# Fitting a helical minibinder to a DUF2849 protein

This site posed a mixed chemical problem: arginines, greasy side chains and exposed backbone lay close together, each calling for a different kind of partner. The target was a DUF2849 domain-containing protein from Sandaracinus amylolyticus, and the binder was an 82-residue, three-helix design. All structures here were computer models, and the effects on binding were predicted from them rather than measured.

Target sequence: MADKIERTLFVITGNRLADGRVVYLRGDQTWGSDFDAADQLDDAARRDELVAWAQREHKLVVTGIYAFDVGVTTSGARVLSARERLRAAGEVSVRRRLRVGVEA

Starting binder: SLEEELKADFAQLLAKKLNEIPEIEPYQIQEVLGQAGKIRPVLYEKVKKESGGDEKLIEKEFKKRMPKKVDKIIKVVKKQLQ

The two are predicted to dock like this:
Amino acid sequence: MADKIERTLFVITGNRLADGRVVYLRGDQTWGSDFDAADQLDDAARRDELVAWAQREHKLVVTGIYAFDVGVTTSGARVLSARERLRAAGEVSVRRRLRVGVEA
Amino acid sequence: SLEEELKADFAQLLAKKLNEIPEIEPYQIQEVLGQAGKIRPVLYEKVKKESGGDEKLIEKEFKKRMPKKVDKIIKVVKKQLQ
């Protein structure tokens, strides 16, 4: 009952170029790592416009820019995808760290 | 600038290829992208020196080497995930 999705919102995310961190687009068109500060969009056309805009205007700052769905329930907004929940948590949940230092 | 655009192109290709790896976790993608932030400038400076600063040559040569560098990173990642 509390888990029924009554409507869908959209959040725009990517990875910051400087450090690779997961970031979210804010209502003031800045990027931050705090999912709770992310702008939540309720219009799919506006979502698509903002994704395209961010991909053009912020390509030197953030990579991998896309939108994902957030469900709205009677108990609040919740991230529907397990992958997106892990991204939002920002914590290391993996058993191993990866190291890359490839020489040409 | 050309440098910033080429480094962004590198990151975009790397992110795309990382997301294609089965079982890679979001934090691992973040780790690799962060570490690549130190790889991209080294490649750029090497190409710039070899091209005598000629932007057309820099762009051509960087775009030629970039996929090979990314593929090497992806190979290292896949080996560590096994």

Each step was compared with the parent sequence, meaning the best design up to that point. Changes always refer to the binder.

## Step 1: L33N and V77I

L33N with V77I greatly reduced predicted binding. In helix 2, L33 had rested against target N15, whereas the smaller, polar asparagine only grazed it. In helix 3, I77 reached target L98, but binder V76 lost target V100. Removing a hydrophobic side chain from the interface plausibly outweighed the new packing.

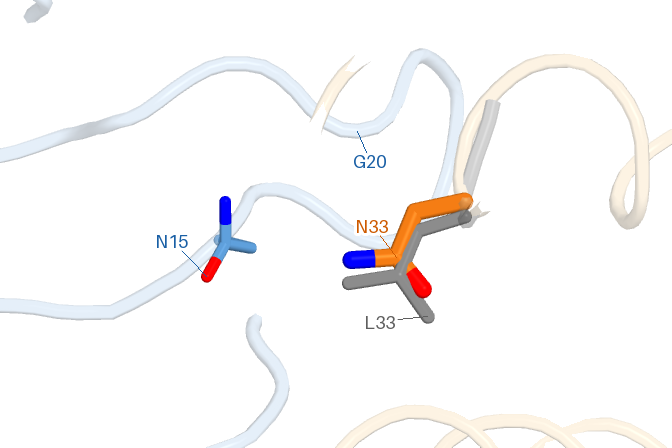
L33N beside target N15 and G20, with the old side chain gray, the new one orange and target residues blue. Here and below, any dashes link polar atoms that lie close in one sampled model; the text follows the consensus of the predictions, so the two can differ.

## Step 2: P26G and L33M

With P26G and L33M, the modelled interface deteriorated sharply. Glycine exchanged the proline's packing on target R87 for a backbone hydrogen bond with target L86, while M33 shifted from target N15 to G20. Binder Q30 also lost its bond to target V22. A flexible glycine may have loosened the start of helix 2, though either change could have been responsible.

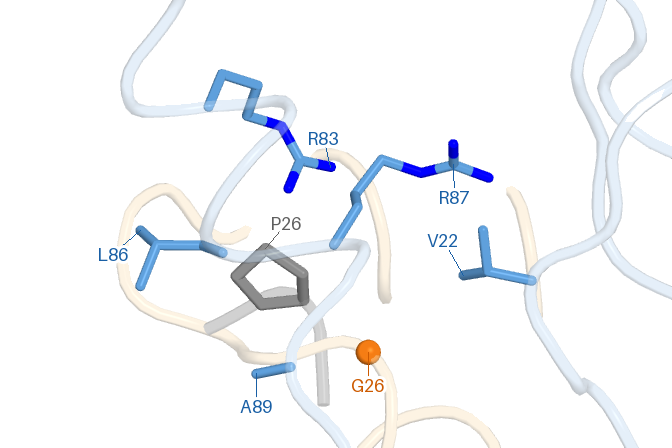
P26G with target R83, L86 and R87.

## Step 3: I29V and E31L

Predicted binding fell steeply after I29V and E31L. I29 had only brushed target R83, but E31 had formed a salt bridge with target R97 and a hydrogen bond to the target L98 backbone. Leucine's side chain can do neither, making it the likelier cause, although the variant could not be placed reliably.

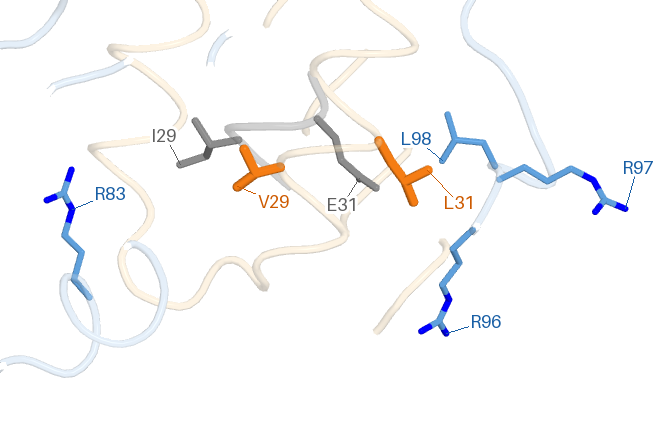
E31L and I29V with target R83, R97 and L98.

## Step 4: E25F and G34Y

Introducing E25F and G34Y greatly reduced predicted binding. Loop residue E25 had no stable partner, and G34 in helix 2 lay just against target D19 and G20. Tyrosine may have been too bulky for that gap, but no dependable binding geometry emerged to show it.

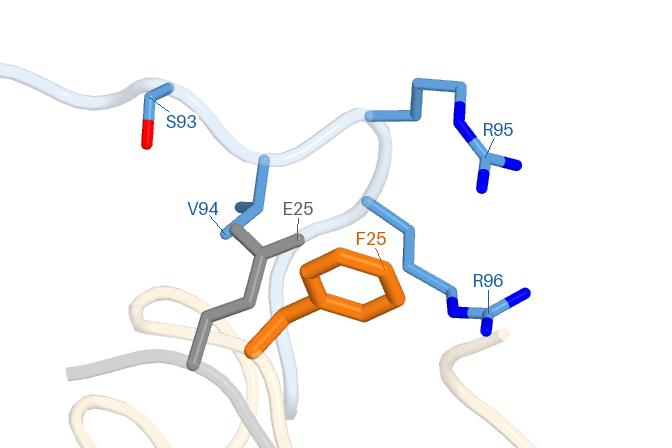
E25F, overlaid on the earlier design's pose, near target S93, R95 and R96.

## Step 5: E4Q and Y27Q

E4Q and Y27Q left predicted binding essentially unchanged. Q4 in helix 1 lay on target L60, as glutamate had. Q27 traded the tyrosine's packing on target V92 for contact with target V94 and hydrogen bonds to the backbone of target L86 and G90, apparently an even exchange. The parent sequence stayed.

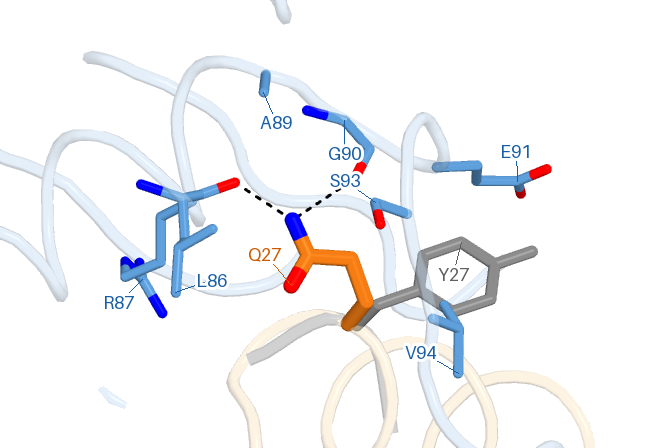
Y27Q with target L86, G90 and V94.

## Step 6: E4Q and E25D

Pairing E4Q with E25D improved predicted binding. Q4 again kept target L60, while the shorter aspartate settled against target R95, which glutamate had not steadily reached. Binder A11 also picked up target L17. An acid beside arginine offered a reasonable explanation, though E25D was never tested alone. Both changes entered the parent sequence.

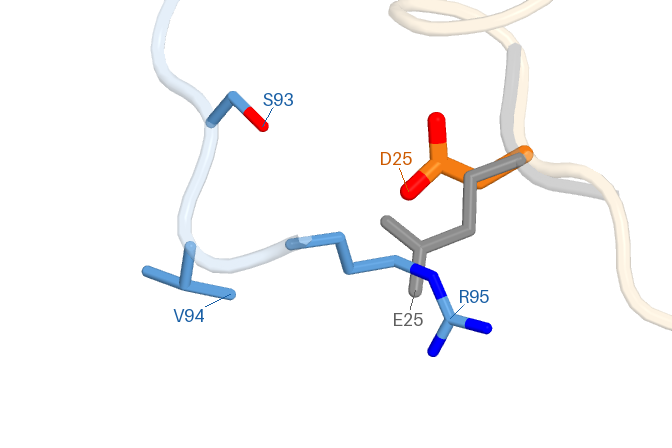
E25D with target S93, V94 and R95.

## Step 7: D25S, Q28E, Q35F and Q80E

Together, D25S, Q28E, Q35F and Q80E made the modelled interface deteriorate badly. S25 let go of target R95. The three glutamines had hydrogen-bonded to the backbone of target R96 and L98 through V100, and their replacements lost those bonds, as did binder E31 at target L98. Glutamate and phenylalanine lack glutamine's side-chain donor, and a new salt bridge from E28 to target R96 apparently could not compensate.

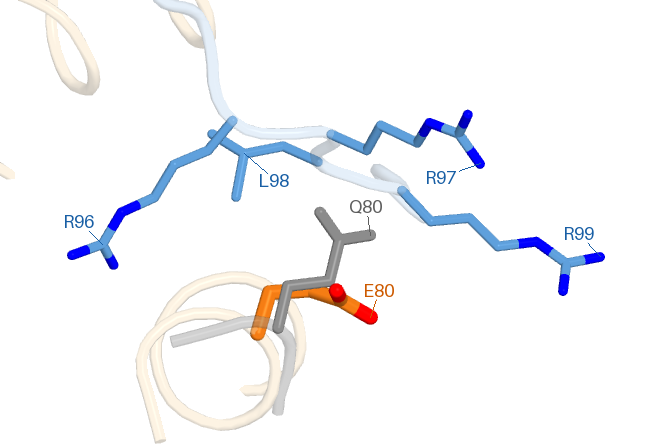
Q80E with target R96, L98 and R99.

## Step 8: A15L and K63L

The modelled interface improved with A15L and K63L. Alanine in helix 1 had scarcely reached target T63, and the longer leucine packed against it, although binder A11 lost target L17. Binder position 63, in helix 3, had no lasting target contact either way. Filling the gap at 15 seemed the more direct explanation, and both changes were carried forward.

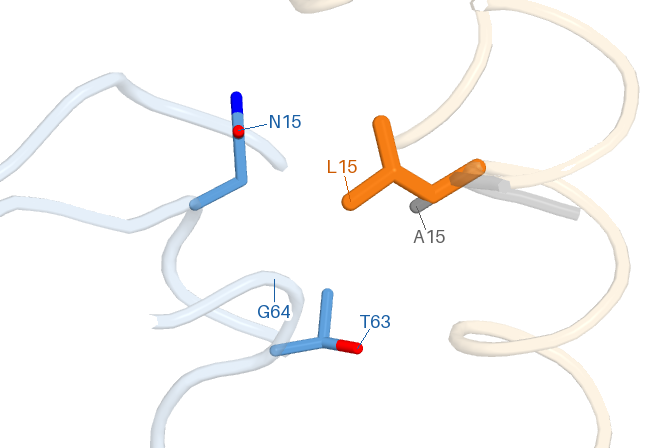
A15L with target N15, T63 and G64.

## Step 9: K38E and V76I

Predicted binding held level after K38E and V76I. Position 38 in helix 2 lost a faint contact with target V102, and I76 covered target V100 much as valine had. Neither change was kept at this step.

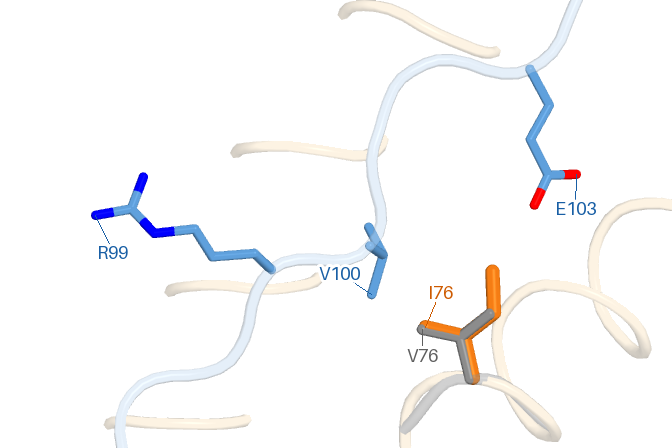
V76I with target R99, V100 and E103.

## Step 10: L33F and I39L

L33F and I39L reduced predicted binding. F33 left target N15 for target L17, G20 and T63, while L39 largely lost the isoleucine's fit against target G101 and V102. Both remained hydrophobic, suggesting that shape mattered along this face of helix 2.

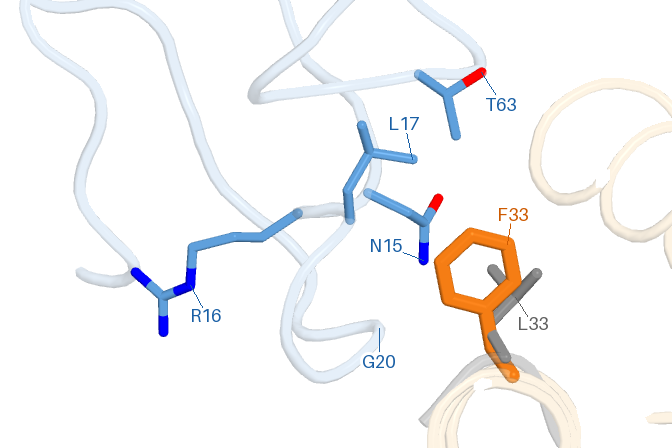
L33F with target N15, L17, G20 and T63.

## Step 11: I29K and L43M

After I29K and L43M, the modelled interface deteriorated. K29 brought a positive charge close to target R83, and binder N19 lost its hydrogen bond to that arginine. Position 43 stayed clear of the target, so charge repulsion was the more likely cause.

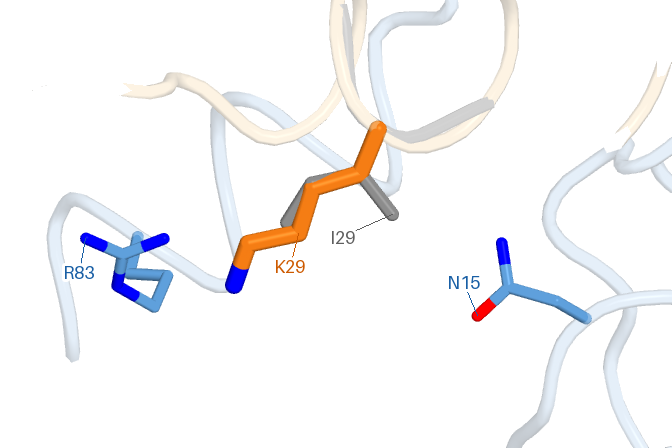
I29K with target N15 and R83.

## Step 12: Q30S and Q35K

Q30S with Q35K made no appreciable difference to predicted binding. S30 bonded to the backbone of target G20 instead of V22, giving up glutamine's packing. K35 lost the bond to target V100 but still packed there and bonded to the target L98 backbone. Both remained hydrogen-bond donors, which may explain the tolerance. Neither was adopted.

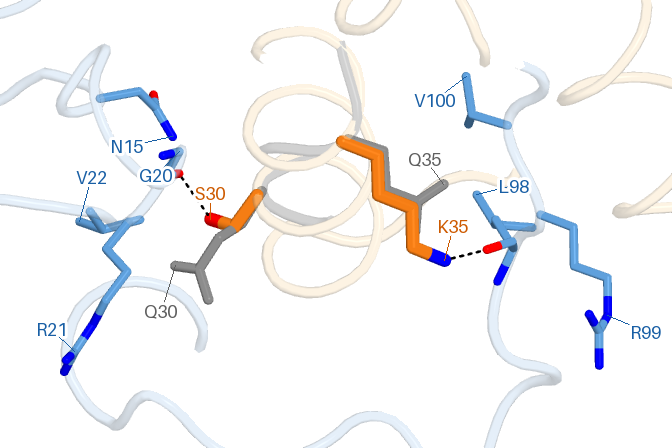
Q30S and Q35K with target G20, V22, L98 and V100.

## Step 13: Q12T, N19K, K69W and Q82Y

Combining Q12T, N19K, K69W and Q82Y reduced predicted binding. T12 gained a hydrogen bond to target T63, but K19 in helix 1 lost the one to target R83, a poor partner for lysine. W69 left target A104, and terminal Y82 lost a backbone bond to target R96. The blame could not be assigned to one change.

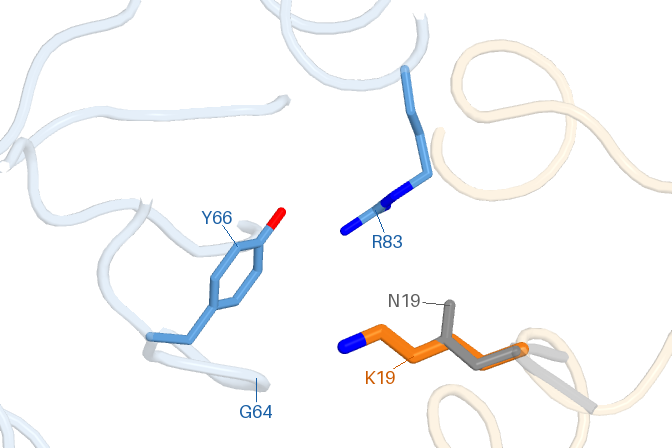
N19K with target G64, Y66 and R83.

## Step 14: G37V, K38E, P41S and V76I

G37V, K38E, P41S and V76I improved predicted binding. V37 lightly touched target L17 through D19, E38 packed on target V102, I76 kept target V100, and S41 had no stable partner. Binder L33 also gained target G20.

Since K38E and V76I had been neutral on this same parent sequence, the gain evidently needed G37V, P41S or both. Replacing glycine and proline may have steadied helix 2. All four changes were carried forward.

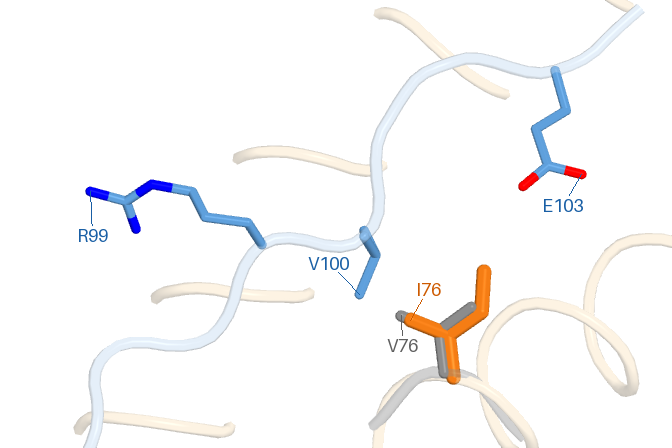
V76I with target R99, V100 and E103.

## Step 15: D25S and K46R

D25S and K46R left predicted binding about where it was. D25 had by then formed a salt bridge with target R95 and a hydrogen bond to target S93, and serine lost both. R46 lost lysine's slight contact with target A104. A regained salt bridge between binder E5 and target K59 may have compensated, but the acid at 25 appeared dispensable here. The parent sequence stayed.

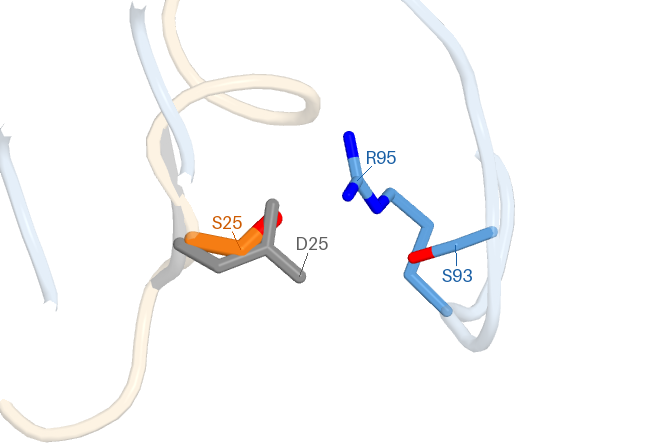
D25S with target S93 and R95.

## Step 16: A8L, D25V, Y27F and I73L

The modelled interface deteriorated with A8L, D25V, Y27F and I73L. L8 packed more fully on target L17, K59 and L60, and L73 added target A104. V25 lost the aspartate's contacts, while F27 moved from target V92 and S93 to G90, E91, V94 and R97. Serine had been tolerated at 25, so losing the charge seemed insufficient, and the contacts gave no clear explanation.

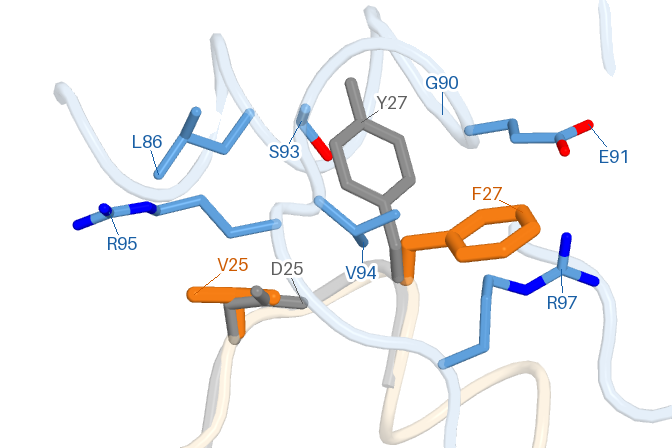
Y27F and D25V with target G90, E91, S93, V94, R95 and R97.

## Step 17: L15T, E31I, I39Y and L81Y

L15T, E31I, I39Y and L81Y brought a large drop in predicted binding. T15 added a hydrogen bond to target T63, and Y39 added one to the target G101 backbone. However, I31 lost the salt bridge to target R97 and the bond to target L98, and Y81 barely reached that leucine. As in step 3, a hydrophobic residue at 31 was the leading suspect.

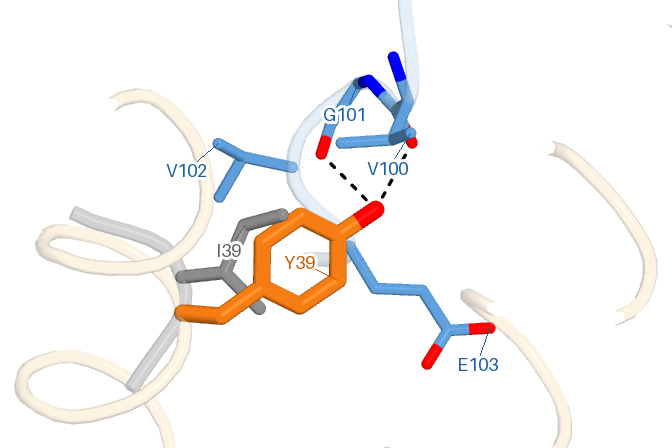
I39Y with target V100, G101 and V102.

## The final design

The best design came from step 14 and carried E4Q, A15L, E25D, G37V, K38E, P41S, K63L and V76I. Its predicted binding was greatly improved over the start, and its interface was modelled with confidence.

Final binder: SLEQELKADFAQLLLKKLNEIPEIDPYQIQEVLGQAVEIRSVLYEKVKKESGGDEKLIEKEFLKRMPKKVDKIIKIVKKQLQ

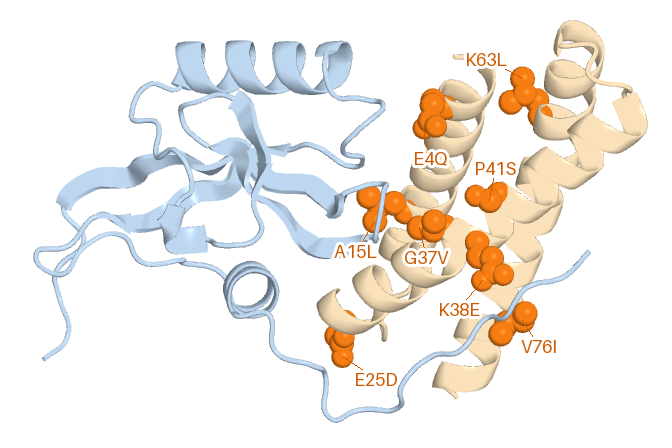
The final complex, with the target pale blue, the binder pale orange and side chains that differ from the start as orange spheres.

## What this target wanted

The predictions favored a binder that met the target's C-terminal loop with both polar and hydrophobic groups. Binder E31 paired with target R97, while Q28, Q35 and Q80 bonded to the loop's backbone, with lysine an acceptable donor at 35. Aliphatic V32, I39, I73, I76, V77 and L81 covered the stretch from target L98 to V102.

Elsewhere, the favored arrangement had binder L15 on target T63, N19 bonded to target R83, P26 against target L86 and R87, and L33 against target N15 and G20. Helix 2 fared better with valine and serine at 37 and 41. Small polar residues suited 25, and 27 and 30 accepted other hydrogen-bonding side chains.

The models argued against hydrophobic residues at 31, lysine near target R83, replacing L33, bulk at 34 and glycine at 26. Because changes always came in groups, each of these preferences remained an inference.